Side-chain replacements in a minibinder against a Ferrimonas DUF5329 protein

The target is a DUF5329 domain-containing protein from Ferrimonas.

Target sequence: MRLSGFALLLLFALPLRAETDPAEEAAIQYLLSQVEQSPCQFVRNGKAYDGEDARAHIERKYRYILGKGHTLDAEAFIEHAASESSFTGRDYQIQCPQQPVEPSADWLKRKLQQYRASQP

Starting binder sequence: QPSEFDRKYLRLTYDKKKKLLYLRIGGQDYTVAADDTDLMAEVMKYHIPDPEILKRAKQEAMEFLEKAAGKPPDGIYTIIVRIQ

A model of the two together, with the target as the first chain:
């Protein structure tokens, strides 16, 4: 009598799924820190926020995505958490001192490029 | 477990005094800041897989919030949105 329902078992317990690449998580945390520390104003849906408030908003959205079992590389993080309003579809914008207004995604992509260039 | 109502409808409640949104969707309850409509939309997206239904539900939520913005600031307002 061979009812071998076990462990079928162990394959279902493999933890390899849904783990974020540590290098990509470090890049995402760098981007969040750049937002938080910036002297810029972040505009979403017609309202301006400082770097601390913008970091908090983007991080809540990011944590929600992670809580649903998704993983993101840093490029996907910019696209899905930091580029546009999920409600209105309007692009997030940034105004840094003495610079023109631009999409927040473009600013973050430059920061990411700088970060990756600084890595070994 | 979600009821038949919970599978078919979103209940969105706006407490203007507290500046909070309450969502009942898919048998789950969510509380988000009223100015965090992007998080509200992510919750809706998770529970509404059909993109055309999601688009209509977001439009209904947007119109509701716009109308509620002109209402008394200590009120609590609710809309029921079909999500199937």
């Amino acid at each position: 009598m061979r009812l071998s329902g076990f462990a079928l078992l162990l394959l279902f317990a493999l933890p390899l799924r849904a783990e974020t690449d540590p290098a990509e998580e470090a890049a995402i945390q760098y981007l969040l820190s750049q937002v938080e520390q910036s002297p810029c104003q972040f505009v979403r849906n017609g309202k301006a926020y400082d770097g601390e408030d913008a970091r908090a908003h983007i991080e809540r959205k990011y944590r929600y995505i992670l809580g649903k079992g998704h993983t993101l590389d840093a490029e996907a993080f910019i696209e899905h958490a930091a580029s546009e309003s999920s409600f209105t579809g309007r692009d997030y914008q940034i105004q840094c001192p003495q610079q023109p207004v631009e999409p927040s995604a473009d600013w973050l992509k430059r920061k990411l490029q700088q970060y990756r260039a600084s890595q070994p | 477990q979600p009821s038949e109502f919970d599978r078919k409808y979103l209940r969105l409640t706006y407490d203007k005094k507290k500046k909070l949104l309450y969502l009942r969707i898919g048998g789950q309850d969510y509380t988000v800041a009223a100015d965090d409509t992007d998080l509200m939309a992510e919750v809706m997206k998770y529970h509404i897989p059909d993109p055309e239904i999601l688009k209509r539900a977001k439009q209904e939520a947007m119109e509701f919030l716009e109308k509620a913005a002109g209402k008394p600031p200590d009120g609590i307002y609710t809309i029921i949105v079909r999500i199937q």

All structures and binding effects here are computed predictions, which only experiments could confirm.

Problem: Leu65, in the binder's third helix, only grazes target Phe87. What does Leu65→Phe do?

Solution: The modelled interface improves, and this candidate becomes the running best. Phe65 rests against target Phe87, and binder Met62 gains contact with target Thr88. The larger aromatic side chain probably spans a gap that leucine leaves open.

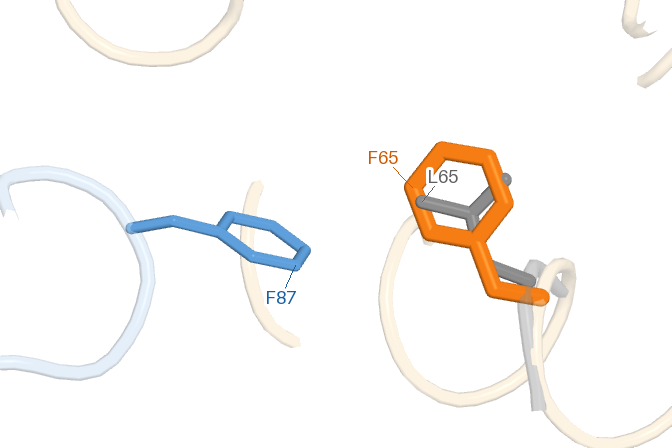
Leu65→Phe beside target Phe87, with the old side chain in gray, the new in orange and target residues in blue. Only one of the repeated predictions is pictured each time, with dashes for its possible hydrogen bonds; the text counts only contacts that most of the models share.

Problem: In the binder's second helix, Leu39 lies against target Tyr64, and Ala41 against target Ser86 and Phe87. How do Leu39→Arg and Ala41→Lys fare?

Solution: The modelled interface deteriorates sharply, and the binder has no reliable placement. Long, charged side chains likely fit poorly at these close contacts, though either replacement could be responsible.

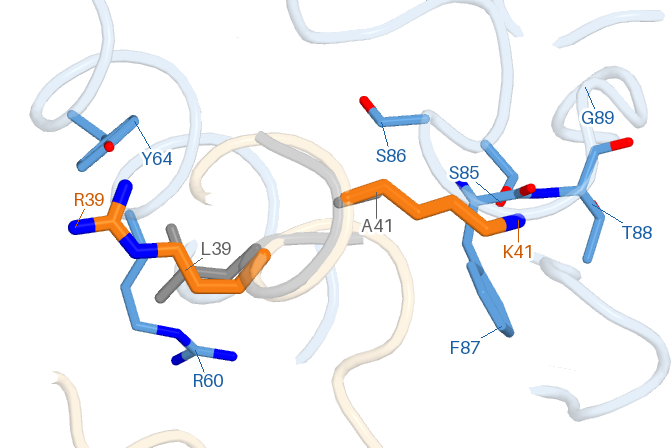
Leu39→Arg and Ala41→Lys, overlaid on the earlier pose, near target Tyr64, Ser86 and Phe87.

Problem: Binder Glu42, in the second helix, hydrogen-bonds to target Ser86 and touches target Lys61 and Tyr64. Binder Lys58, in the third, bonds to the target's Ser86 backbone and lies along Phe87. What follows from Glu42→Tyr with Lys58→Phe?

Solution: A large deterioration follows, leaving the modelled binding arrangement uncertain. Bulky rings probably cannot reproduce the hydrogen bonds these flexible, charged residues make.

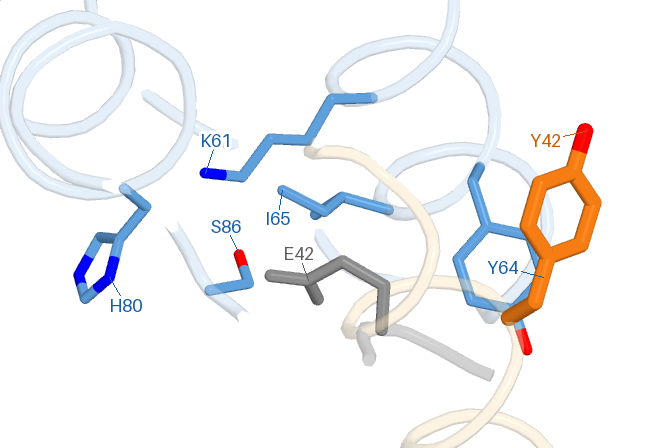
Glu42→Tyr, overlaid on the earlier pose, near target Lys61, Tyr64 and Ser86.

Problem: Binder Lys58 and Phe65 both touch target Phe87, with the lysine also bonding to the target backbone. What about Lys58→Met with Phe65→Ile?

Solution: The modelled interface deteriorates greatly, and no dependable pose emerges. Methionine lacks lysine's hydrogen-bonding amine, while isoleucine lacks phenylalanine's reach. Either loss might explain it.

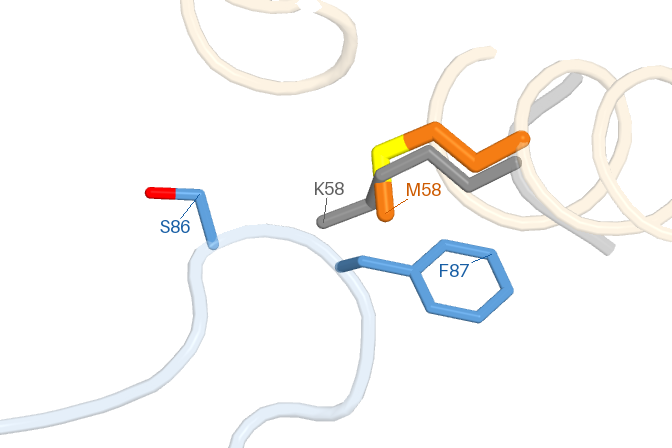
Lys58→Met beside target Ser86 and Phe87.

Problem: Asp35, in a binder loop, brushes target Lys47 and Tyr49, while binder Thr37, in the second helix, meets target Phe87. What happens with Asp35→Val and Thr37→Leu?

Solution: This candidate's modelled interface deteriorates severely, and its contacts cannot be trusted. Removing a negative charge near target Lys47 may matter, or leucine may be too large for its site.

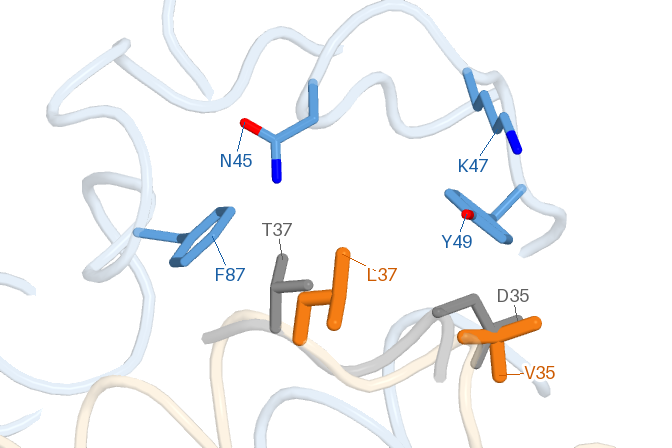
Asp35→Val and Thr37→Leu with target Asn45, Lys47, Tyr49 and Phe87.

Problem: Tyr30, on the binder's third strand, skims target Tyr64 and Lys68. Binder Ala61, in the third helix, touches target Phe87. How does Tyr30→Leu with Ala61→Leu compare?

Solution: The pair improves the modelled interface, and both enter the running best. Leu30 makes no lasting target contact, while Leu61 still meets target Phe87. Extra nonpolar surface there may help, but the two effects cannot be separated.

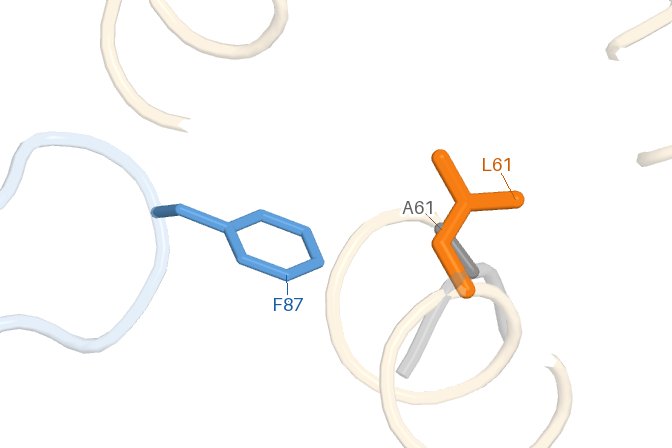
Binder Ala61→Leu beside target Phe87.

Problem: Binder Thr37 and Leu61 both lean on target Phe87. What comes of Thr37→Val together with the reversal Leu61→Ala?

Solution: The modelled interface improves, so both are carried forward. Each position keeps its contact with target Phe87. Valine has threonine's shape with a methyl in place of the hydroxyl, which plausibly suits an aromatic neighbour, although this candidate does not isolate that replacement.

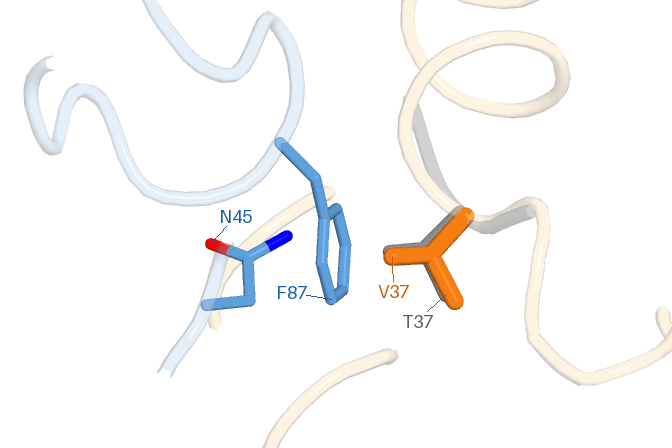
Thr37→Val near target Asn45 and Phe87.

Problem: Binder Phe65 sits against the ring of target Phe87. What does Phe65→Ser do on its own?

Solution: With serine, the modelled interface deteriorates drastically and the pose becomes uncertain. A small polar side chain presumably cannot cover the target ring. Together with the earlier gain over leucine, this points to a preference for a large aromatic residue.

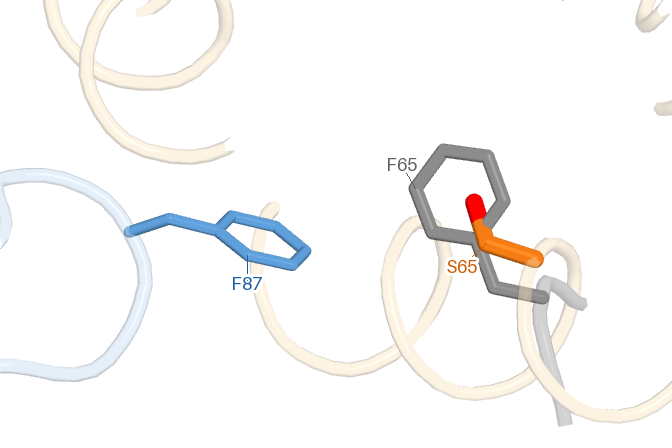
Phe65→Ser, overlaid on the earlier pose, beside target Phe87.

Problem: Binder Leu39 contacts target Tyr64, and binder Lys58 engages the target's Ser86 backbone and Phe87. What is the effect of Leu39→His with Lys58→Arg?

Solution: The modelled interface deteriorates steeply, with no convincing placement. Histidine is more polar than leucine, and arginine keeps lysine's charge but changes its hydrogen-bonding geometry. Either could disturb the fit.

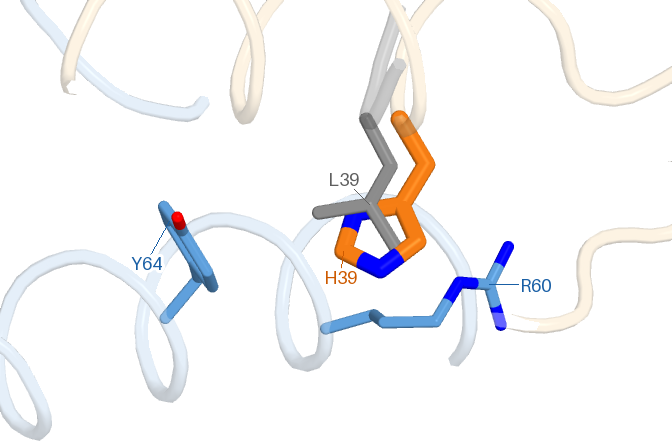
Leu39→His near target Arg60 and Tyr64.

Problem: Along the binder's second helix, Val43 touches target Tyr64 and Tyr46 touches target Lys68. How do Val43→Gln and Tyr46→Phe perform?

Solution: Together they bring a large deterioration in the modelled interface. Yet both contacts persist, and Gln43 adds a hydrogen bond to target Tyr64. The contacts do not explain the result, a reminder that an added hydrogen bond guarantees nothing.

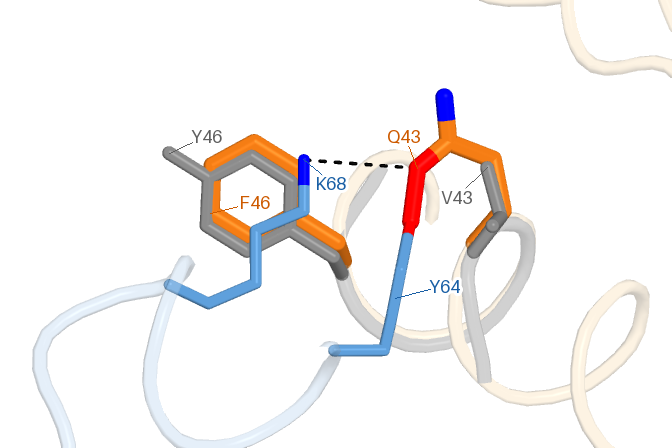
Val43→Gln and Tyr46→Phe with target Tyr64 and Lys68.

Problem: Binder Val37 and third-helix Met62 both adjoin target Phe87. Where do Val37→Thr and Met62→Lys lead?

Solution: The modelled interface deteriorates. Thr37 holds its contact, but Lys62 hardly reaches target Phe87. Both replacements add polarity around that ring, so both may contribute.

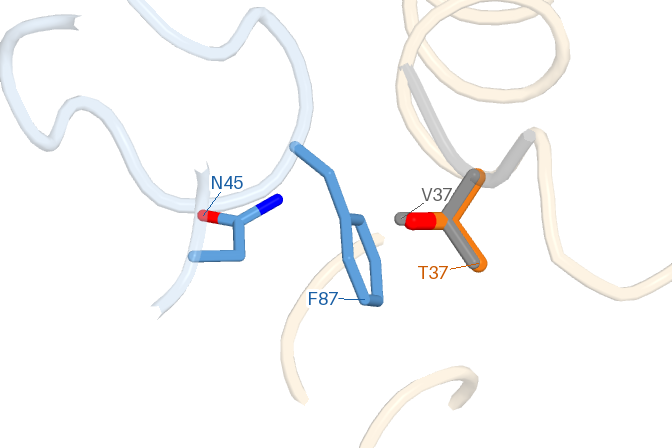
Val37→Thr near target Asn45 and Phe87.

Problem: Binder Leu30 has no consistent target partner, and binder Tyr46 lies against target Lys68. What happens with Leu30→Tyr and Tyr46→Ser?

Solution: Here the modelled interface improves, and the running best takes both. The restored Tyr30 lightly brushes target Tyr64 and Lys68, while Ser46 touches both and hydrogen-bonds to Tyr64. The short serine may place its hydroxyl well for that bond, though Tyr30 could share the credit.

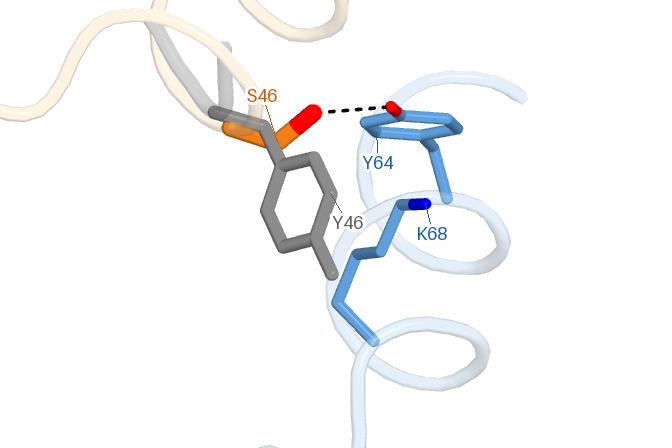
Tyr46→Ser beside target Tyr64 and Lys68.

Problem: Binder loop residue Asp36 forms a salt bridge with target Arg60, while binder Lys58 bonds to the target's Ser86 backbone and flanks Phe87. What do Asp36→Tyr and Lys58→Ile do?

Solution: The modelled interface deteriorates heavily, leaving the binder's position unresolved. Tyrosine cannot form the salt bridge, and isoleucine's side chain cannot donate the hydrogen bond, so either loss is a plausible cause.

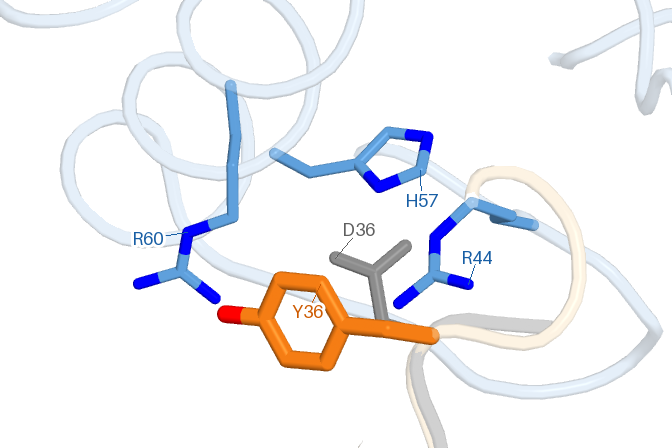
Asp36→Tyr near target Arg44, His57 and Arg60.

Problem: Binder Ser46 hydrogen-bonds to target Tyr64 and nestles against it and target Lys68. How does Ser46→Glu compare?

Solution: Glutamate makes the modelled interface deteriorate. It retains the hydrogen bond and the contact with target Lys68, but no longer packs against target Tyr64, and no salt bridge appears. A compact fit seems more useful here than a complementary charge.

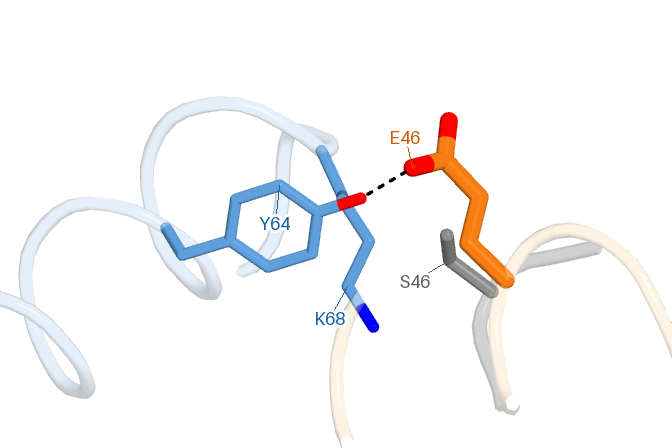
Ser46→Glu beside target Tyr64 and Lys68.

Problem: Binder Asp38, in the second helix, hydrogen-bonds to target Asn45, Ser85 and Tyr92 and to the target backbone at Ser86 and Phe87. Nearby, binder Met40 touches target Phe87. What results from Asp38→Asn with Met40→Glu?

Solution: The modelled interface deteriorates sharply, and no credible pose remains. Asparagine trades an acceptor oxygen for a donor group, which could upset the hydrogen-bond network. Glutamate may also be unwelcome beside the nonpolar ring.

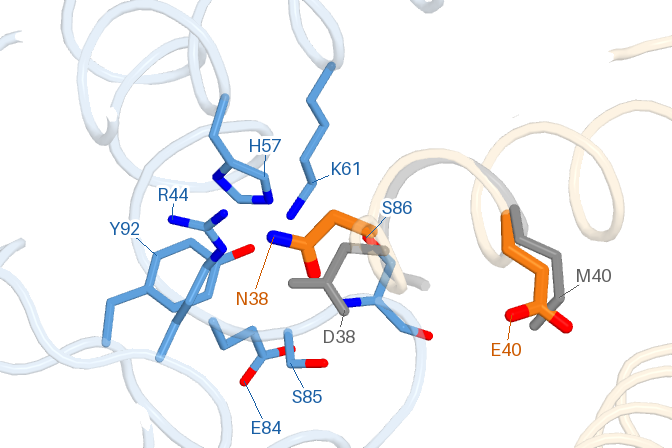
Asp38→Asn and Met40→Glu, overlaid on the earlier pose, with target residues including Ser85, Ser86 and Tyr92.

Problem: Binder Asp36 pairs with the positive charge of target Arg60. What does Asp36→Asn do alone?

Solution: Deterioration of the modelled interface is severe, and the binder cannot be placed reliably. Since asparagine is nearly the same size but neutral, the lost salt bridge is the likely reason.

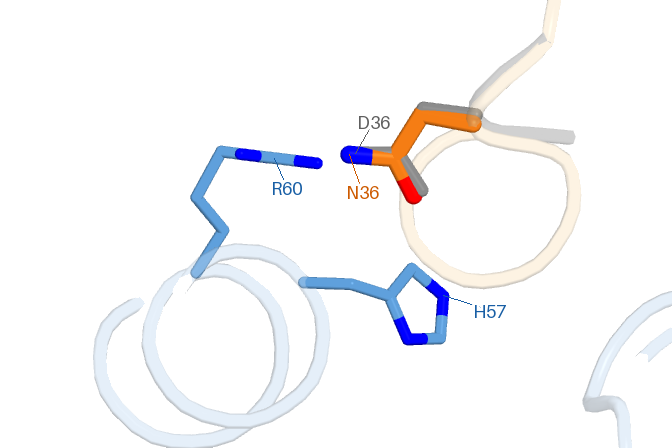
Asp36→Asn, overlaid on the earlier pose, near target His57 and Arg60.

Problem: Binder Ser46 bonds to target Tyr64 and touches target Lys68, while binder Met62 rests on target Phe87. What about Ser46→His with Met62→Ala?

Solution: The modelled interface deteriorates greatly. His46 keeps contact with target Lys68 but loses Tyr64. Ala62 still touches target Phe87, though probably with less surface, and both changes may carry a cost.

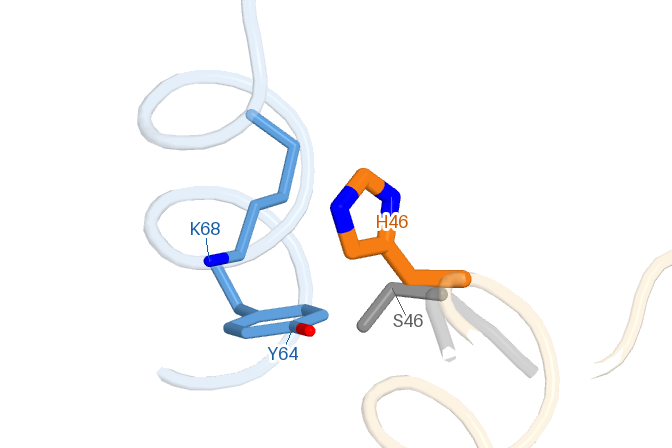
Ser46→His beside target Tyr64 and Lys68.

Problem: Binder Ala61 offers a small nonpolar side chain to target Phe87. What does Ala61→Ile do?

Solution: The modelled interface is essentially unchanged, and the running best keeps alanine. Isoleucine meets the same ring, suggesting that this position tolerates extra bulk without needing it.

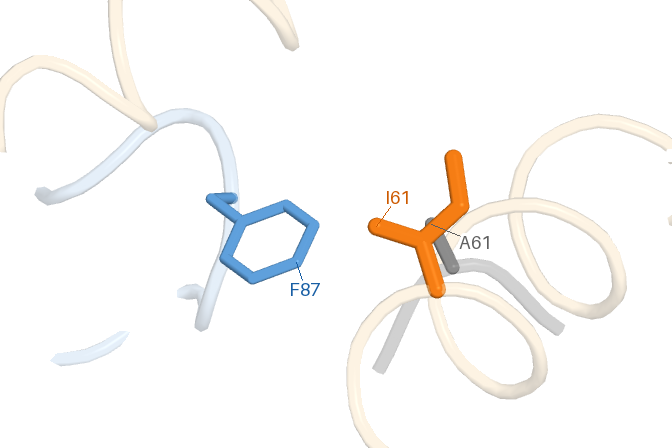
Binder Ala61→Ile beside target Phe87.

The best design overall differs from the start by Thr37→Val, Tyr46→Ser and Leu65→Phe. Its modelled interface is greatly improved and confidently predicted.

Final binder sequence: QPSEFDRKYLRLTYDKKKKLLYLRIGGQDYTVAADDVDLMAEVMKSHIPDPEILKRAKQEAMEFFEKAAGKPPDGIYTIIVRIQ

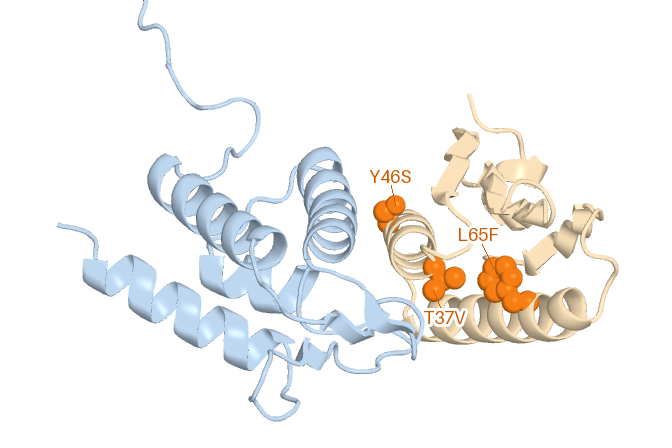
The final complex, with the target in pale blue, the binder in pale orange and side chains that differ from the start as orange spheres.

The predictions favor a binder that surrounds the target's loop residue Phe87 with nonpolar side chains, here Val37, Met40, Ala41, Ala61, Met62 and Phe65. An aromatic ring at binder position 65 has the most direct support, while position 61 accepts either small or larger aliphatic residues. Against the target helix bearing Tyr64 and Lys68, the favored binder combination is nonpolar Leu39 and Val43 with a small, hydrogen-bonding Ser46.

The predictions also favor keeping the binder's charged contacts: Asp36 for target Arg60, Asp38 for the hydrogen-bond network around target Ser85, and Glu42 and Lys58 for target Ser86. Of these, only Asp36 is tested alone, so the case for the others rests on their contacts and on paired replacements. The changes to avoid appear to be neutralizing or reshaping these residues, adding charge to the nonpolar contacts, and giving up the ring at binder position 65.